# Mutations in a minibinder against an Amycolatopsis DUF3558 protein

The target is a DUF3558 domain-containing protein from Amycolatopsis.

Target sequence: MAGGLGVLAGCGTSPPPPPPEPSVSVPPIPAQLNGNKFIADPCSAITVEQLRSIGIGDGRHEQTRQGQCLIVLGRSVDVTTSWFPPLRESISTLYSGRALGRDVGNHWEELTINGYPAVIVDVEENIPSRRDEGPLACRLVLGVDDNTLVHIKTNTRGKPEAGPWQNDPCGAVKKIAEFVIDNLRS

Starting minibinder: MFKIPKNSFQRMDVEVNDDGYYVYTFRFPDGMTLEEFKEFAKEYFGLDVDDAKDILIDGNRIEVVLRRR

Modelled complex:
Amino acid sequence: MAGGLGVLAGCGTSPPPPPPEPSVSVPPIPAQLNGNKFIADPCSAITVEQLRSIGIGDGRHEQTRQGQCLIVLGRSVDVTTSWFPPLRESISTLYSGRALGRDVGNHWEELTINGYPAVIVDVEENIPSRRDEGPLACRLVLGVDDNTLVHIKTNTRGKPEAGPWQNDPCGAVKKIAEFVIDNLRS
Amino acid sequence: MFKIPKNSFQRMDVEVNDDGYYVYTFRFPDGMTLEEFKEFAKEYFGLDVDDAKDILIDGNRIEVVLRRR
Repeated sequence: MAGGLGVLAGCGTSPPPPPPEPSVSVPPIPAQLNGNKFIADPCSAITVEQLRSIGIGDGRHEQTRQGQCLIVLGRSVDVTTSWFPPLRESISTLYSGRALGRDVGNHWEELTINGYPAVIVDVEENIPSRRDEGPLACRLVLGVDDNTLVHIKTNTRGKPEAGPWQNDPCGAVKKIAEFVIDNLRS
Repeated sequence: MFKIPKNSFQRMDVEVNDDGYYVYTFRFPDGMTLEEFKEFAKEYFGLDVDDAKDILIDGNRIEVVLRRR
């Protein structure tokens, strides 16, 4: 009867089984980008020249101490790239949180940008009388390496400075994500 | 010693209001008390909330109004 009760220290009950994992497929990151470059310098993720090349006016970088690069046109912040110190997370953590019912945003649209996993997580709808003109703002989360997310937000709000994107912030955010990928390759 | 909330999917947005101030909006899935947020902001975010022009907490959303620097 030497081992009759396995309730002693070191032989305690089996750990409970992990909760059932959601059946969620997260696209892999095809090649690690330089997330550390982005963390060290959030404004390295996008240039004013790149924004101009797609018709977004003469903005300027304004970097905050809180991990954001703001692209400012006068008093308007039209584009941001950001991370949330000290949180270094993979996009699979975002997917897992969503599958567990956590509030990750008001929208969930999975996509890939040049092979990189991304999710549109917030869309600011237009006022009801103008809803058919499209949303006002869009936020995309881009997985760039195994522990770095780049949050990209566009806010065009019908601004002439946003050029062709005045009522298509989600189109703009996708184009900007392409630039972010290109800038973090090196 | 403050610890990051268990559900680490937090969102931070920034805009400039009509008076030219930054308005930061933080969202924590599990919410956060003002005391917890002050510790988080100081230790992990580099933000001294005592320098804020205004702070509003509404459930899982915290707004902080700061001068632009």

All structures and binding changes described here come from a model's predictions for each variant, and none has been measured.

## 1. Arg11Phe

The starting design serves as the reference. On its first strand, Arg11 forms salt bridges with target Asp103 and Asp122 but lies against the like-charged Arg139. With phenylalanine here, predicted binding is essentially unchanged, and the mutation is not kept. The ring packs on target Phe84, and this contact, with relief from charge repulsion, may roughly offset the lost salt bridges.

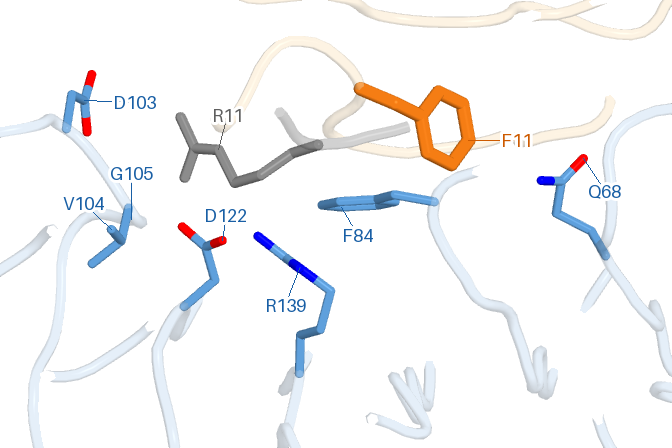
Arg11Phe near target Phe84, Asp103, Asp122 and Arg139, with the old side chain gray, the new one orange and target residues blue. These views use one predicted model apiece and draw its polar contacts as dashes; only those that persist from model to model count as bonds in the text.

## 2. Val16Tyr

Farther along the strand, binder Val16 packs on target Val77. Tyrosine leaves predicted affinity about the same, so the reference stands. It contacts target Val72 and Arg75 and makes backbone hydrogen bonds to Asp78 and Arg157. Binder Tyr24, however, loses its hydrogen bond to target Gln66, and gains and losses seem to cancel.

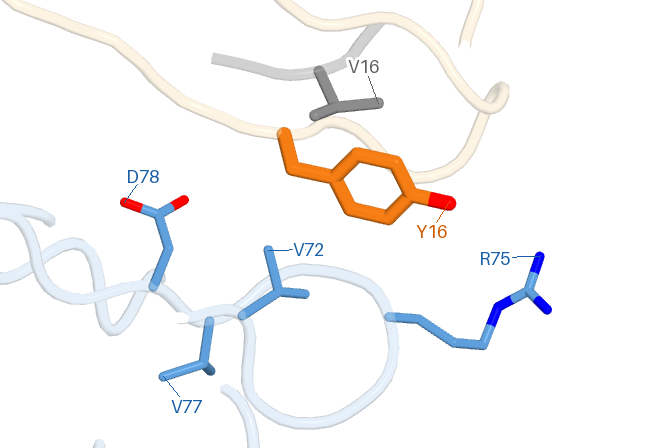
Val16Tyr with target Val72, Arg75, Val77 and Asp78.

## 3. Val14Gly

Binder Val14, also on the first strand, rests against target Gln68 and Leu70. Glycine sharply reduces predicted binding and is discarded. The model cannot place this variant reliably. Removing the side chain probably costs both nonpolar packing and strand stability.

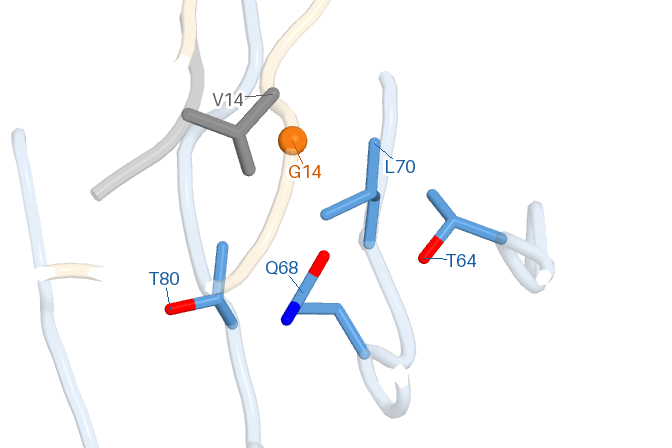
Val14Gly, superimposed on the reference pose, with target Gln68 and Leu70.

## 4. Tyr24Gly

On the binder's second strand, Tyr24 packs against target Gln66 and hydrogen-bonds to it. The change to glycine is computed to be highly unfavorable, and tyrosine stays. No dependable pose emerges, plausibly because glycine supplies neither interaction and makes the strand more flexible.

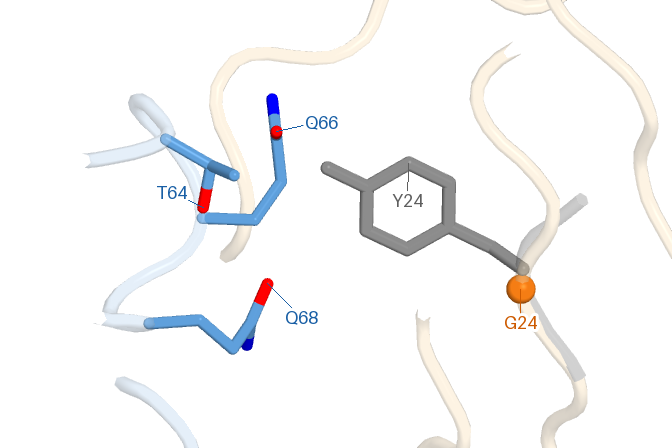
Tyr24Gly, overlaid on the reference pose, with target Thr64, Gln66 and Gln68.

## 5. Val14Asn

This round replaces binder Val14, the neighbor of target Gln68 and Leu70, with a polar residue of similar size. Predicted affinity is much lower, and valine is retained. As with glycine, the binding arrangement is uncertain. Together, the two results suggest a need for a nonpolar, strand-favoring side chain.

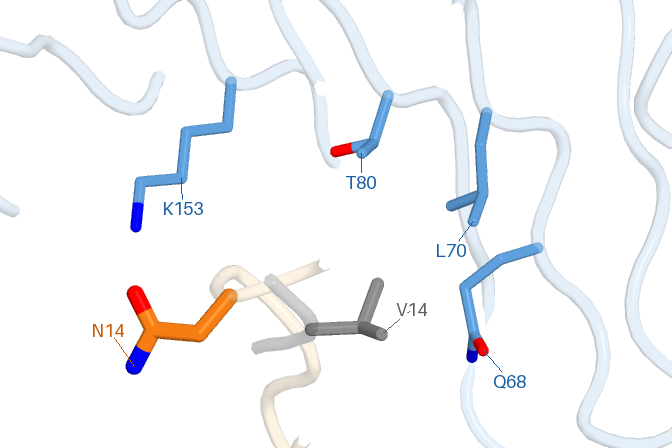
Val14Asn, placed in the reference pose, with target Gln68, Leu70 and Thr80.

## 6. Tyr22Lys

Binder Tyr22, on the second strand, hydrogen-bonds to target Glu62 and packs on Glu62, Thr64 and Leu70. Lysine reduces predicted binding and is not adopted. The resulting pose is too uncertain to interpret. Although lysine could in principle pair with the glutamate, its flexible chain is probably a poor substitute for the ring's broad surface.

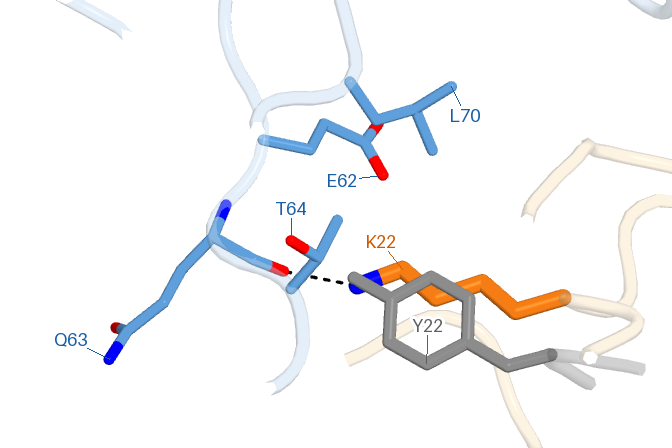
Tyr22Lys with target Glu62, Thr64 and Leu70.

## 7. Pro29Tyr

Pro29, in a binder loop, only grazes target Asp103. Tyrosine improves predicted binding, and this variant becomes the reference. The new ring packs on target Arg102 and the pose shifts: binder Phe9 moves onto target Pro86 and Leu87, while binder Gln10 hydrogen-bonds to the backbone of target Asp103. The benefit may come from the ring's reach, the repositioning, or both.

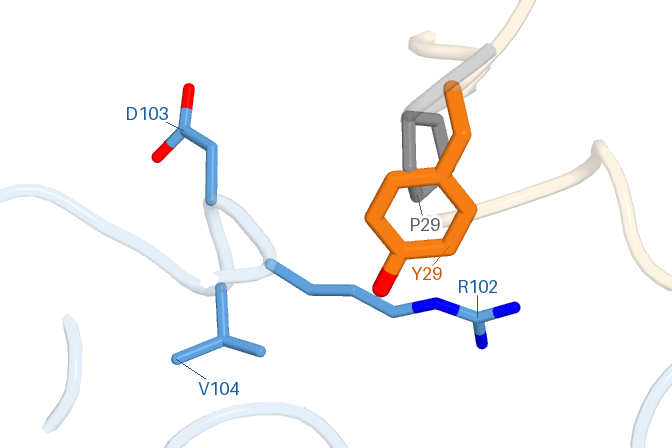
Pro29Tyr with target Arg102, Asp103 and Val104.

## 8. Phe45Leu

From the binder's helix, Phe45 contacts target Gln66, Phe84, Pro85 and Pro86. Predicted affinity is lower with leucine, so the reference holds. Leucine merely brushes target Gln66 and Pro85, and binder Phe9 loses contact with target Pro86. The smaller side chain apparently cannot span this patch.

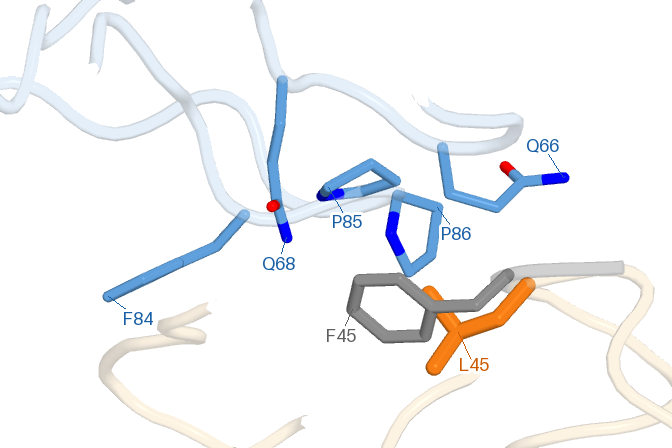
Phe45Leu with target Gln66, Phe84, Pro85 and Pro86.

## 9. Gln10Lys

Binder Gln10, early in the first strand, hydrogen-bonds to the backbone of target Asp103. Lysine is computed to be favorable and is carried forward. It preserves that bond, adds a salt bridge to the same aspartate and packs on target Val104. A long, positive side chain seems well matched to these adjacent acidic and nonpolar residues.

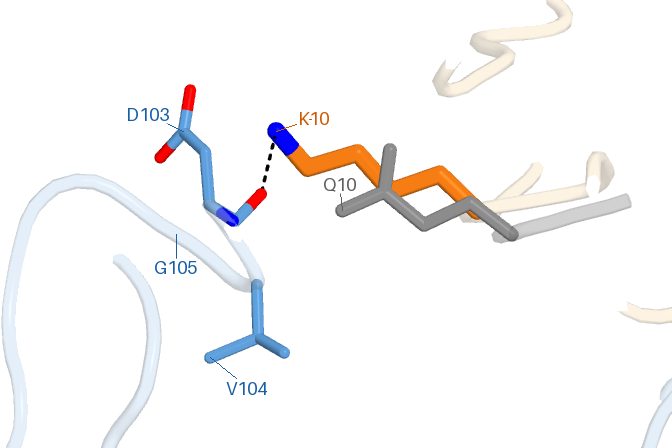
Gln10Lys with target Asp103, Val104 and Gly105.

## 10. Phe9Tyr

The binder's loop residue Phe9 lies against target Phe84, Pro86 and Leu87. Adding a hydroxyl to make tyrosine greatly reduces predicted binding, and the mutation is dropped. The ring still meets target Phe84 and Leu87, but Pro86 loses contact with it and with binder Phe40 and Phe45. The polar group may disrupt a closely fitted hydrophobic cluster.

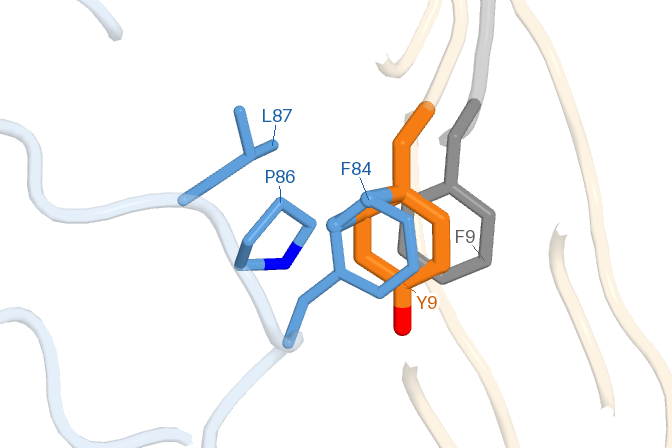
Phe9Tyr with target Phe84, Pro86 and Leu87.

## 11. Phe40Arg

Phe40, in the binder's helix, packs on target Pro86. With arginine, predicted affinity is far lower, leaving the reference in place. Arginine finds no consistent partner on the target, and binder Tyr44 loses contact with target Pro85. A charged side chain probably suits this nonpolar patch poorly and may also unsettle the helix's packing.

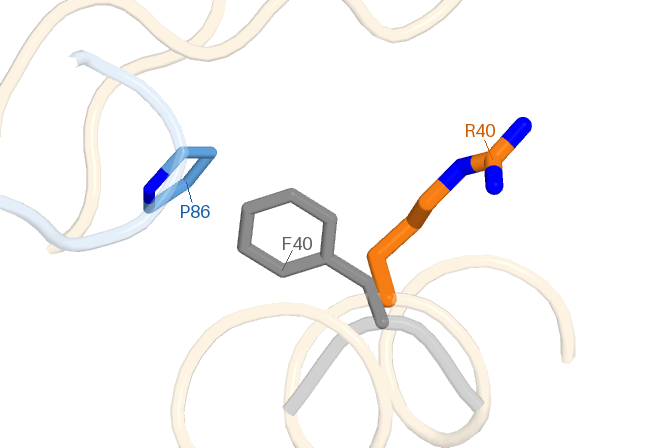
Phe40Arg with target Pro86.

## 12. Asn7Gln

Asn7, in a binder loop, makes a backbone hydrogen bond to target Arg102. Predicted binding improves with the longer glutamine, which joins the reference. The same bond persists and no new interaction appears, so the contacts do not explain the gain.

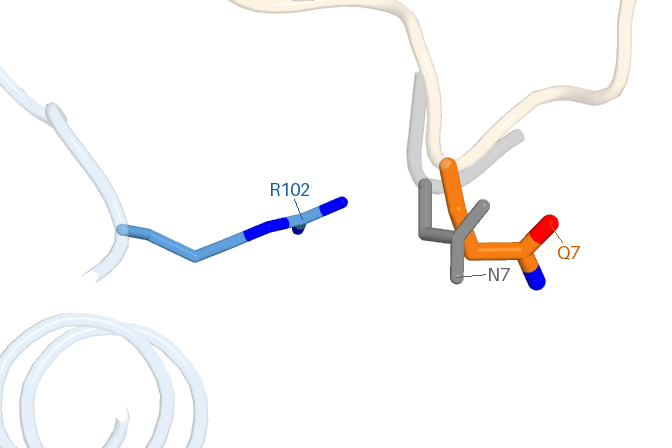
Asn7Gln with target Arg102.

## 13. Met12Ile

On the binder's first strand, Met12 packs against target Gln68 and Phe84. Isoleucine is computed to be strongly unfavorable and is set aside. It touches only Phe84, which in turn loses contact with binder Phe45. The shorter, branched side chain may fit less readily among its neighbors than flexible methionine.

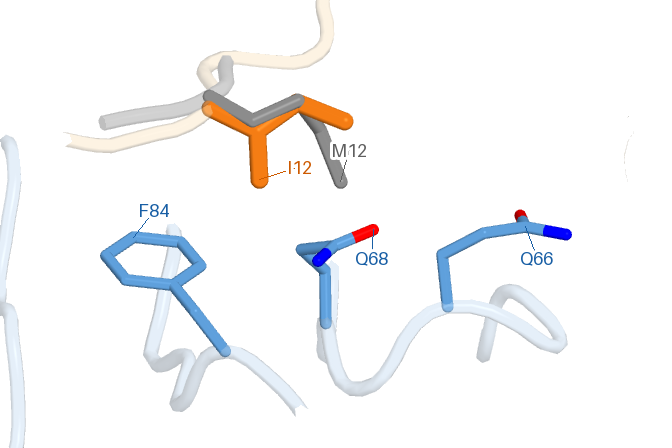
Met12Ile with target Gln66, Gln68 and Phe84.

## 14. Arg11Trp

In the current reference, binder Arg11 pairs with target Asp122 and still lies against the positive Arg139. Tryptophan raises predicted affinity, giving a new reference. Its indole packs on target Phe84, Val104, Val121, Asp122, Arg139 and His151. Phenylalanine also removed the charge without a net gain, so the larger ring's coverage is the likely advantage, although the two were tried in different backgrounds.

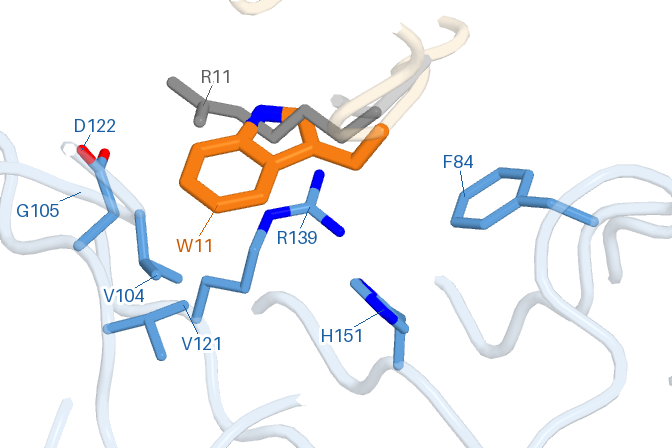
Arg11Trp with target Phe84, Val104, Val121, Asp122, Arg139 and His151.

## 15. Met12Ile

Isoleucine is now tried beside binder Trp11, where Met12 still contacts target Gln68 and Phe84. Predicted binding is reduced, though less severely than before, and methionine remains. Isoleucine keeps both partners this time, but binder Tyr24 loses its interactions with target Gln66, and binder Tyr22 stops packing on target Glu62. In both backgrounds, the branched residue appears to disturb the surrounding interface.

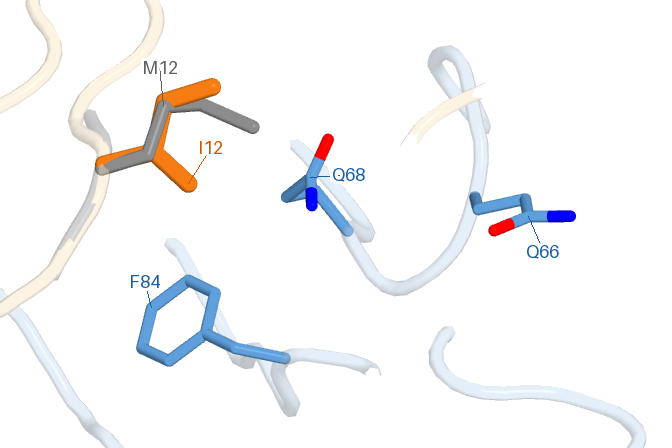
Met12Ile in the Trp11 background, with target Gln66, Gln68 and Phe84.

## The final design and what the target favors

The best design carries Asn7Gln, Gln10Lys, Arg11Trp and Pro29Tyr. Its predicted binding is greatly improved over the start, and its interface is modelled with confidence.

Final sequence: MFKIPKQSFKWMDVEVNDDGYYVYTFRFYDGMTLEEFKEFAKEYFGLDVDDAKDILIDGNRIEVVLRRR

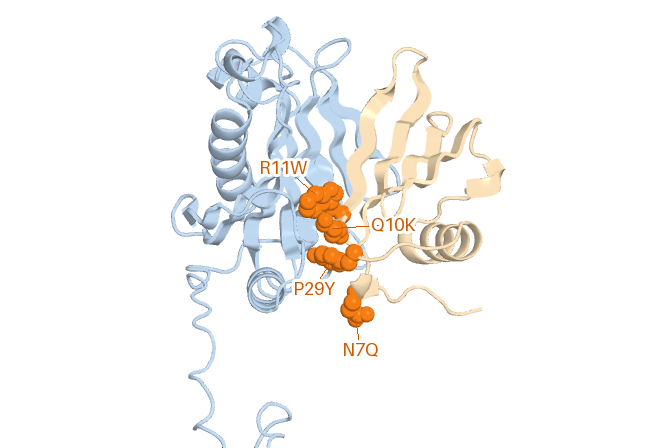
The final complex, with the target pale blue, the binder pale orange and side chains that differ from the start as orange spheres.

The predictions favor an aromatic cluster around the target loop from Phe84 to Leu87, supplied by binder Phe9, Phe40, Tyr44 and Phe45. A hydroxyl at position 9, arginine at 40 and the smaller leucine at 45 are all best avoided.

Across the target's strands, the model prefers flexible methionine at binder position 12, nonpolar valine at 14 and tyrosines at 22 and 24, which combine packing with hydrogen bonds to target Glu62 and Gln66. Isoleucine at 12, glycine or asparagine at 14, lysine at 22 and glycine at 24 all lower predicted affinity, whereas position 16 tolerates either valine or tyrosine. Binder Asp13 pairs with target Arg139 and Lys153, though its contribution is untested.

The predicted gains gather around the target loop from Arg102 to Val104. Here the model favors tyrosine at binder position 29, lysine at 10 and, for unclear reasons, glutamine at 7. Lys10 keeps its hydrogen bond and packing in the final complex, but its salt bridge is no longer seen. At position 11, the predictions favor tryptophan, a large, uncharged aromatic that reaches from target Phe84 and Val104 to Arg139 and His151.